# A minibinder against the helical face of a Phaeobacter toxin

A tryptophan stood out from the binding site of this Phaeobacter toxin, on a helix that also presented a pair of glutamates and, farther along, an arginine. A second helix and a short strand completed a neighbouring hydrophobic patch. The binder was an 82-residue minibinder built from four helices. All structures and binding outcomes described here came from computation, and none was measured.

Target sequence: MGQPDPLSLYLTPKAQSDLEEVWLYSVRTWGREQADLYLDTLEQVFETLCYLPELAREYTEISPAVRMHQTGQHVVIYQAQADHLAVIRILGVRQNWRGVIRALDA

Starting binder sequence: MTPFAILRAFLRALADGDVETARRFLKELQEEVKENPRDEDFKESDIFFRRFSELAEQPKSLEEFIEAMEQVRRDFRAELRQ

In silico complex, binder last:
């Protein structure tokens, strides 16, 4: 198996805001050290998805189609594009992510 | 640096009270958005950067930084709904 080059990571502004919220909540709740450790795990998840962008199946009944990868308490909503992995949102597993996804435009 | 590493550097600088460094990393995140074909991302990135730049005083504690960031995020999200 050849090792394809990983996709480049792209974070949409909404995904950036989601990650800021994850950080701030974690700091407030568990302290800065635990927040940093959780972001370490997310960084590893993003790296894995950049190497294996089709790890999660595509939900095509949602337009535009997205892939959803659950990691811990969050779902990473993303698209595999030609040269980058676009992280669209980071949502809590108990949020109404289907309603949020319907608000996305291509 | 990956965009996530830049985001983490922004958050770290903000938690350390270094607003100028945080502003610099936020600018780098904006530059990453310019390389993406999604037009709404450009507008959203500009909104967040502007709201962050409107902070009048540098927070003096982690609690004040958290509150300031939560206000920036509330204003950002409210403007997105417009």
């Amino acid at each position: 198996m050849g090792q394809p080059d990983p996709l480049s990571l792209y974070l949409t502004p909404k995904a950036q805001s989601d990650l800021e919220e994850v950080w701030l909540y974690s700091v407030r709740t568990w302290g800065r050290e635990q927040a940093d450790l959780y972001l370490d795990t997310l960084e590893q998840v993003f790296e894995t998805l950049c190497y294996l962008p089709e790890l999660a199946r595509e939900y095509t009944e949602i337009s535009p189609a997205v892939r959803m990868h659950q990691t811990g308490q969050h779902v990473v909503i993303y698209q595999a594009q030609a040269d980058h992995l676009a992280v669209i949102r980071i949502l809590g597993v108990r949020q109404n992510w289907r309603g949020v996804i319907r608000a996305l435009d291509a | 640096m990956t965009p996530f590493a830049i985001l983490r550097a922004f958050l770290r600088a903000l938690a350390d009270g270094d607003v100028e460094t945080a502003r610099r990393f936020l600018k780098e995140l904006q530059e990453e958005v310019k390389e993406n074909p999604r037009d709404e991302d450009f507008k959203e990135s500009d909104i967040f950067f502007r709201r962050f730049s409107e902070l009048a005083e540098q927070p003096k504690s982690l609690e004040e930084f958290i509150e300031a960031m939560e206000q920036v995020r509330r204003d950002f999200r409210a403007e997105l709904r417009q």

Each variant carried one binder mutation and was compared with its parent, the best design up to that point.

## The tryptophan helix and the hydrophobic patch

I66→R altered an isoleucine on binder helix 4 that only grazed target L24, V27 and R28. The variant was predicted to bind far more weakly than the parent. No reliable bound arrangement emerged. Arginine probably suited this spot poorly because it brought a long, charged side chain to aliphatic residues and to the like charge of target R28.

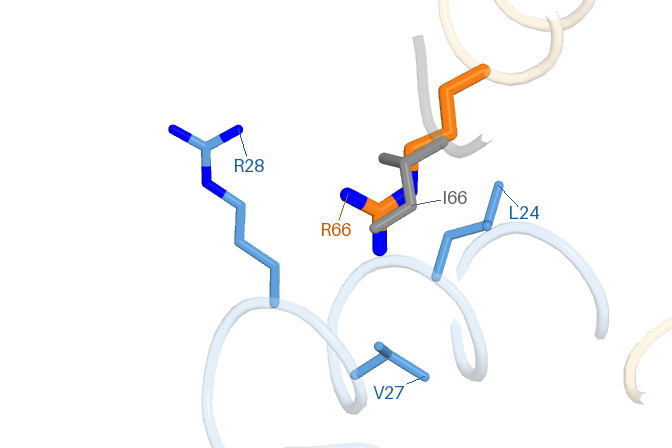
Close-up of I66→R with target L24, V27 and R28, showing the old side chain in gray, the new one in orange and target residues in blue. Here and below, any dashes link polar atoms that lie close in one sampled model; the text counts only contacts that most of the models share.

L29→F enlarged a leucine on binder helix 2 that rested against target Q16. Predicted affinity fell sharply. The phenylalanine still met Q16, but contacts changed around it. Binder L7, D41 and F52 gained packing on target Q16, Y10 and E20, respectively, while binder F4, V33 and E44 lost packing on target L11, P13 and K14. The rigid ring may have needed more room than was available, disturbing the fit beyond its own position.

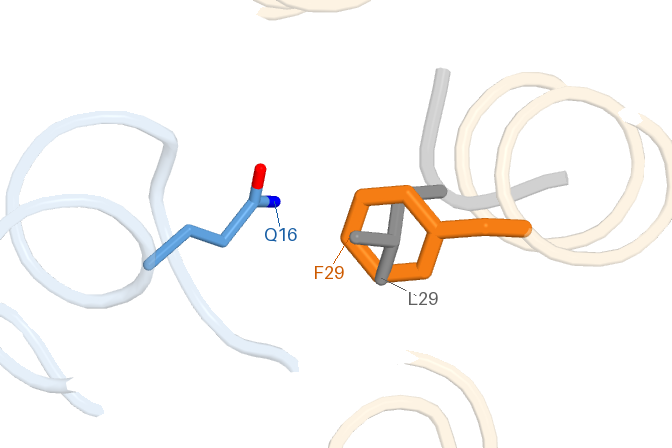
Close-up of L29→F with target Q16.

F4→T replaced the helix 1 phenylalanine that lay among target L11, L19, L39, L42, E43 and F46. In the prediction, this variant fell far behind the parent, and its placement on the target was uncertain. A small, polar threonine could hardly cover the largely nonpolar surface that the ring had buried, which suggested that F4 served as an anchor.

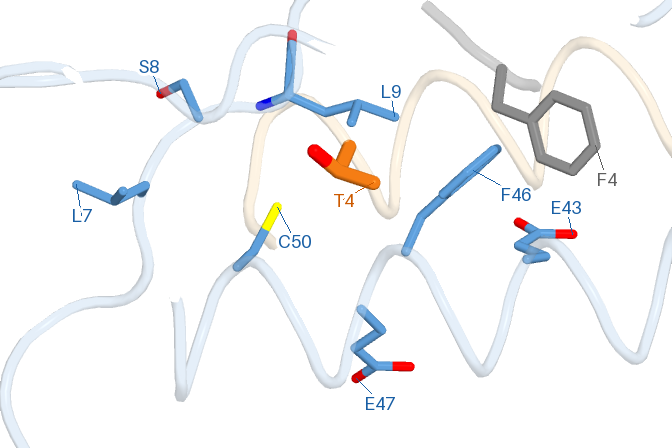
Close-up of F4→T laid onto the parent's pose, with target residues including L9, E43 and F46.

L7→T changed a leucine one turn along the same helix, in contact with target L19 and E20. The result was weaker predicted binding. Threonine packed against target Q16 and L19 and formed a hydrogen bond with Q16. Binder F52 and I66 picked up contacts, but F4 lost target L11, and binder R8 lost its hydrogen bond to the backbone of target D36. The new polar contact apparently did not repay the loss of hydrophobic bulk beside the anchor.

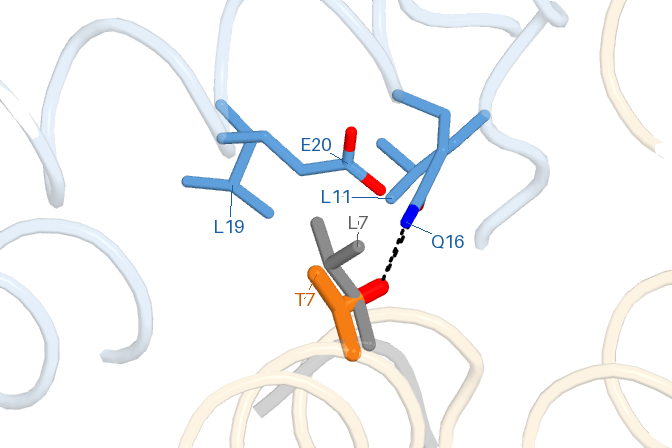
Close-up of L7→T with target L11, Q16, L19 and E20.

## The glutamate pair and the strand edge

R73→F removed a helix 4 arginine that hydrogen-bonded to target S17, including its backbone, and both packed and formed a salt bridge with target E21. Introducing phenylalanine greatly lowered the computed affinity, and the binder had no dependable pose. The ring offered neither positive charge nor hydrogen-bond donors, so it probably left this acidic, polar surface without a suitable partner.

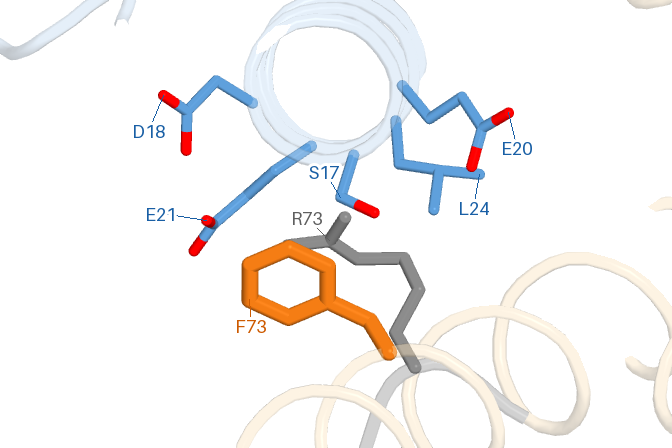
Close-up of R73→F with target S17, D18, E20, E21 and L24.

D41→P replaced a helix 3 aspartate that hydrogen-bonded to target Y10 and lay against T12 and P13. The variant was expected to bind much more weakly than the parent. A well-defined complex was not obtained. Proline could not reproduce the side-chain hydrogen bond and, lacking a backbone NH, may also have distorted the helix. This mutation did not separate the two effects.

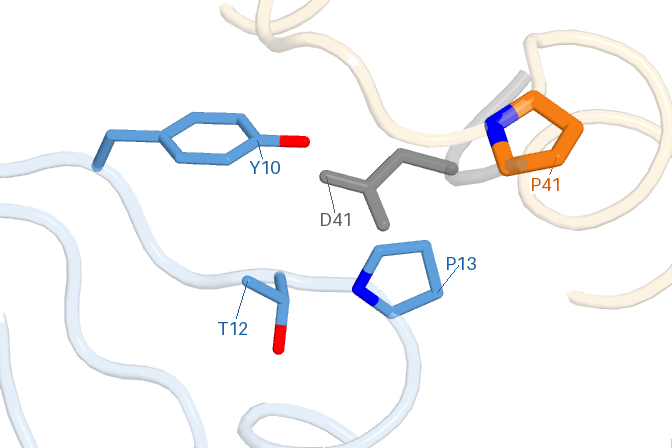
Close-up of D41→P with target Y10, T12 and P13.

F10→I exchanged a helix 1 phenylalanine that made only glancing contact with target E20. Predicted affinity improved greatly, and the variant became the new parent. The isoleucine had no persistent contact with the target. Instead, binder R51 gained a salt bridge with target E20, binder F52 packed on the same glutamate, and binder R38 met target Y10. Binder L29, V33 and N36 lost packing on target Q16, P13 and Y10, respectively. The benefit therefore seemed indirect: a smaller side chain may have let the binder's helices settle more favorably around E20.

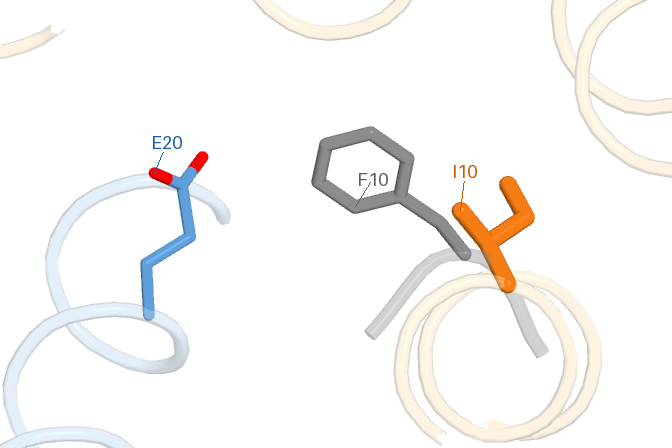
Close-up of F10→I with target E20.

R73→L was made in this new parent, where the arginine formed salt bridges with both target E20 and E21, packed on E21 and hydrogen-bonded to S17. The variant underperformed the parent by a wide predicted margin and could not be placed with confidence. Leucine is compact and well suited to helices, yet it fared as poorly as phenylalanine had. Lost charge and hydrogen bonding were thus a likelier cause than ring bulk.

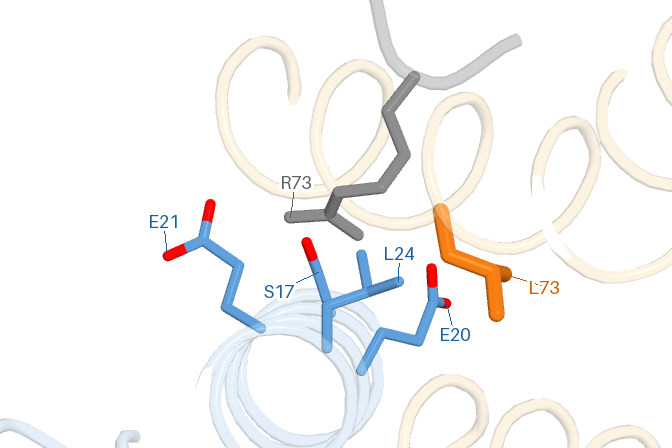
Close-up of R73→L laid onto the parent's pose, with target S17, E20, E21 and L24.

E70→N shortened and neutralized a helix 4 glutamate that lay on target L24 and formed a salt bridge with target R28. This produced much weaker modelled binding. The binder shifted, leaving the asparagine only loosely near target S17, E20 and E21. Binder F4, A15 and R38 lost their respective contacts with target L11, W23 and Y10. The glutamate's reach and charge had probably helped hold helix 4 in register along the target helix.

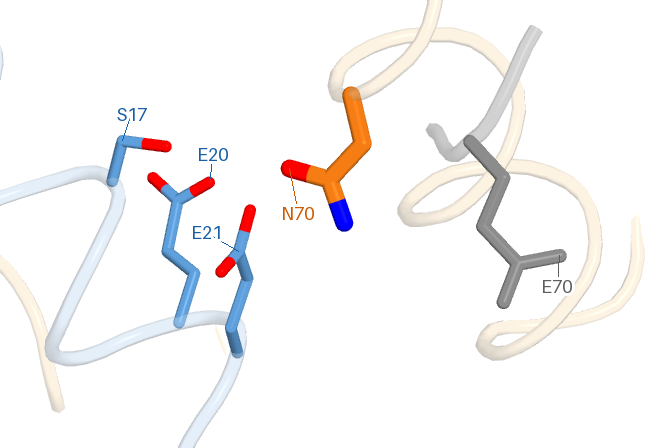
Close-up of E70→N with the old binder laid onto the new pose, showing target S17, E20 and E21.

## The rim of the patch and the surrounding contacts

P3→H replaced the proline near the start of binder helix 1, which packed on target L9. Introducing histidine lowered the predicted affinity. The new side chain merely brushed target L11 and Q16, and no changes appeared elsewhere. Proline's compact nonpolar ring probably matched L9 better than a polar imidazole did, and it may also have steadied the beginning of the helix.

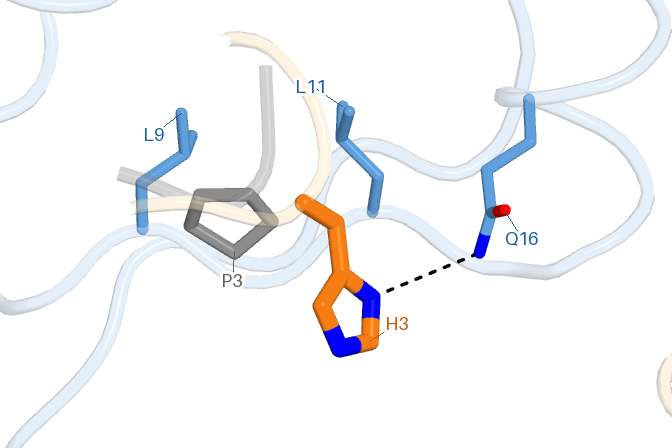
Close-up of P3→H with target L9, L11 and Q16.

L7→F enlarged the leucine that, in this parent, rested on target L19. The variant was predicted to bind about as well as the parent, which was kept. Phenylalanine packed on target Q16 and E20 instead, and binder A15 lost contact with target W23. Taken with the earlier threonine variant, this suggested that position 7 needed a sizeable hydrophobic side chain but tolerated different shapes.

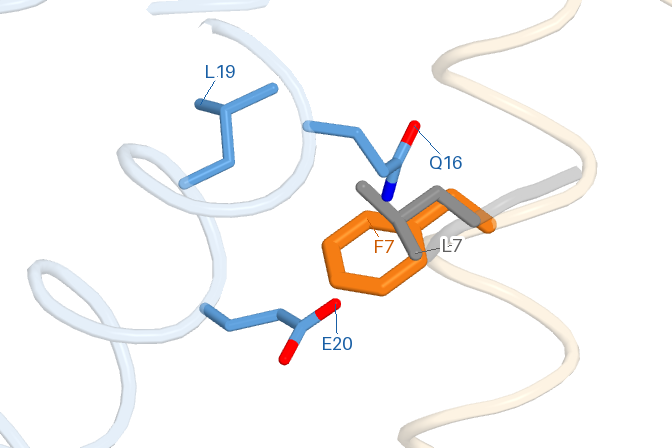
Close-up of L7→F with target Q16, L19 and E20.

R51→Y removed the helix 3 arginine that formed a salt bridge with target E20. Computed affinity was essentially retained, and the parent stayed unchanged. Tyrosine made no lasting target contact. Binder R73 gained packing on E20, while binder F4 lost target L11. The R51 salt bridge appeared dispensable, perhaps because R73 already paired with that glutamate. It was therefore unlikely to explain the benefit of F10→I on its own.

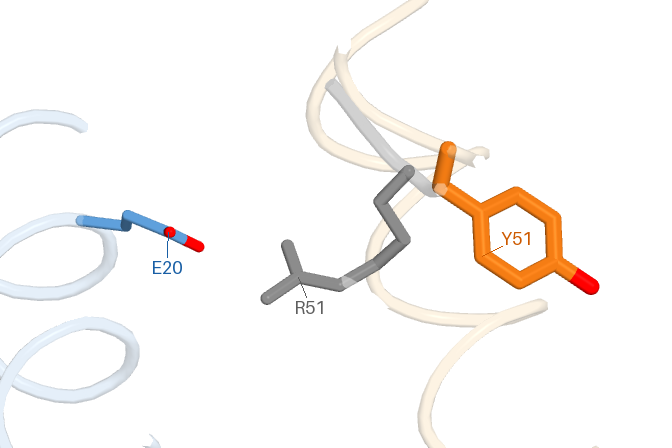
Close-up of R51→Y with target E20.

P37→V changed a proline in the loop between binder helices 2 and 3, with no consistent target contact. The variant outperformed the parent in the prediction and replaced it, so later variants carried F10→I + P37→V. Valine made only marginal contact with target Y10, and binder A15 lost its packing on target W23. These contacts did not explain the gain. One possibility was that releasing proline's backbone constraint let the loop sit more comfortably beside the target strand.

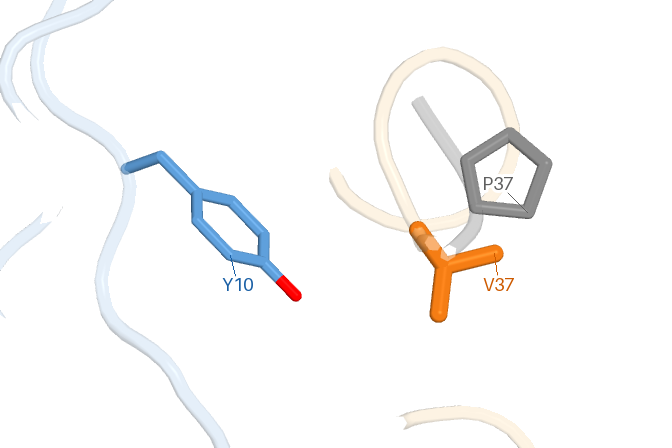
Close-up of P37→V with target Y10.

## Around the tryptophan and its charged neighbours

A15→D placed a charge at a helix 1 alanine that now packed on target R32. The result was far weaker predicted binding, with no trustworthy pose. Although aspartate might seem a natural partner for arginine, binder D16 already filled that role. Position 15 had also lain against target W23 in related designs, so a carboxylate there may have been too crowded or too shielded from water. Aspartate also favors helices less than alanine does.

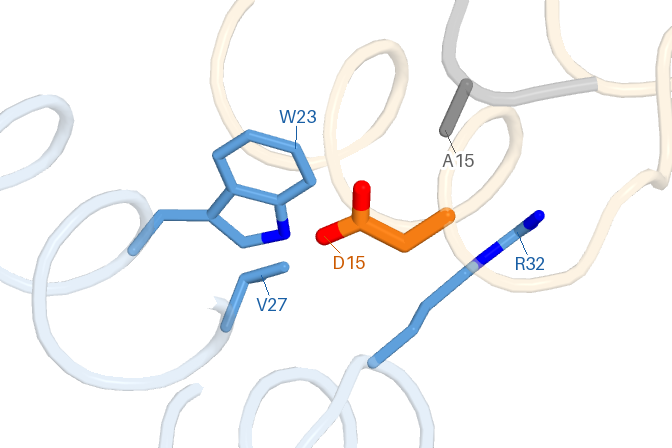
Close-up of A15→D laid onto the parent's pose, with target W23, V27 and R32.

R73→L was tested again in the parent carrying V37, where the arginine still engaged target S17, E20 and E21. The mutation again lowered predicted affinity steeply. This time a pose was obtained, with leucine packed on target E21 and L24. Binder R12 and R77 gained salt bridges with target D36 and E21, respectively, and binder A15 regained target W23, while F4 lost target L11. Neither nonpolar packing nor salt bridges elsewhere seemed able to replace the polar network of R73.

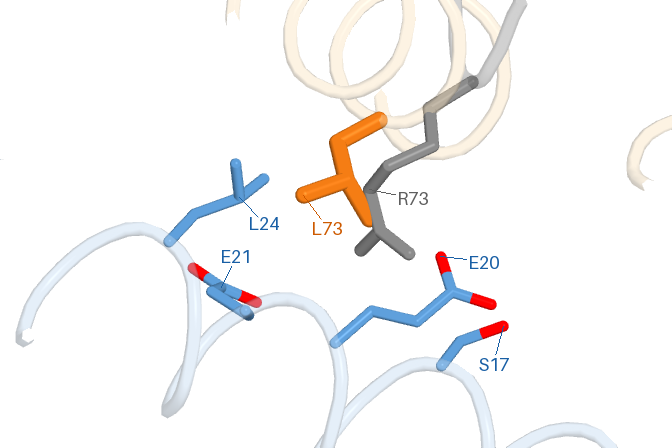
Close-up of R73→L with the old binder laid onto the new pose, showing target S17, E20, E21 and L24.

I66→R was also repeated, with the isoleucine now packed against target W23, V27 and R28. The variant was expected to bind far more weakly than the parent, and once more no convincing complex formed. Arginine had thus been unfavorable whether the original contact was light or close, consistent with a mismatch of size and charge.

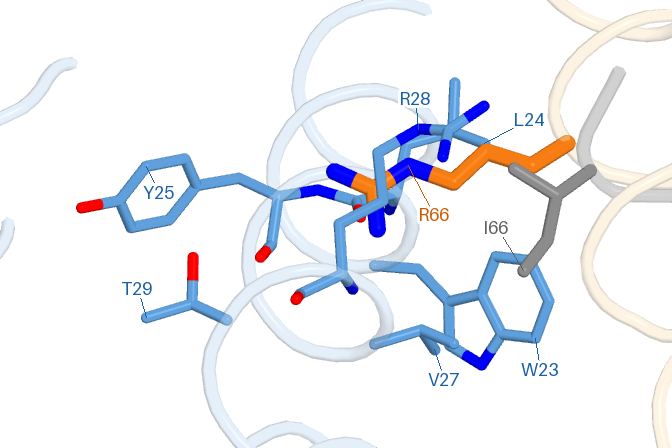
Close-up of I66→R laid onto the parent's pose, with target residues including W23, L24, V27 and R28.

I66→V trimmed one carbon from the same isoleucine, next to target W23, V27 and R28. Predicted affinity was on par with the parent, and the mutation was not carried forward. Valine packed on target W23, L24 and R28, and binder A15 regained contact with W23. A branched nonpolar side chain appeared sufficient here, with some latitude in length.

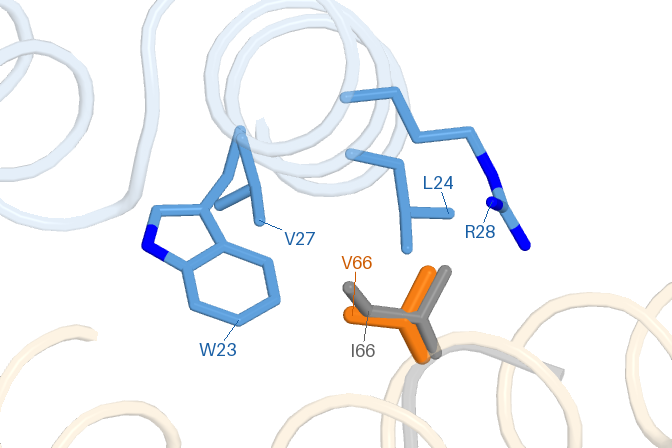
Close-up of I66→V with target W23, L24, V27 and R28.

## The resulting design

The best design was F10→I + P37→V. It was predicted to bind far better than the starting binder, with a confidently modelled interface. Neither new side chain made substantial contact with the target.

Final binder sequence: MTPFAILRAILRALADGDVETARRFLKELQEEVKENVRDEDFKESDIFFRRFSELAEQPKSLEEFIEAMEQVRRDFRAELRQ

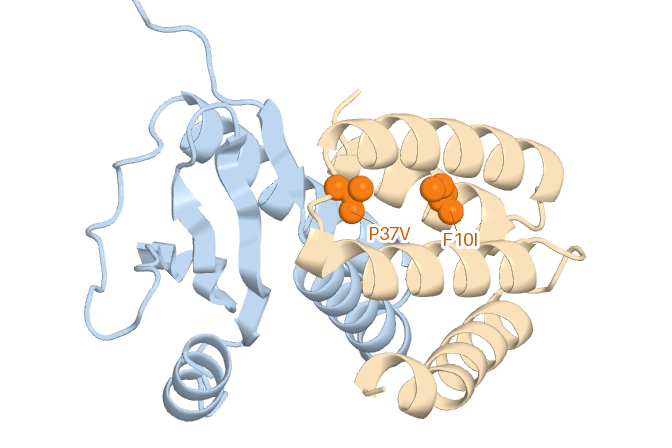
The final complex, with the target in pale blue, the binder in pale orange and the side chains that differ from the start as orange spheres.

## What the target favored

At the hydrophobic patch, the predictions favored a large nonpolar anchor at binder position 4, where phenylalanine covered target L11, L19, L39, L42 and F46. It was supported by proline at position 3 and by leucine or phenylalanine at position 7. Around target W23, they favored isoleucine or valine at position 66 and alanine over aspartate at position 15. Binder L11, F65 and M69 also packed on the tryptophan but were not varied.

Along the charged helix, the predictions favored binder R73 against target S17, E20 and E21, and binder E70 against target R28, whereas binder R51 was replaceable. Binder D41 was preferred to proline beside target Y10. Further salt bridges, present but untested, joined binder R8 to target D40 and E43, binder D16 to target R32, and binder E44 to target K14.

The changes to avoid, by these predictions, were small polar residues at positions 4 and 7, histidine at 3, aspartate at 15, phenylalanine at 29, proline at 41, arginine at 66 and loss of charge at 70 or 73. The predicted gains came from keeping the main contacts intact while adjusting the residues beside them, with isoleucine at position 10 and valine at position 37.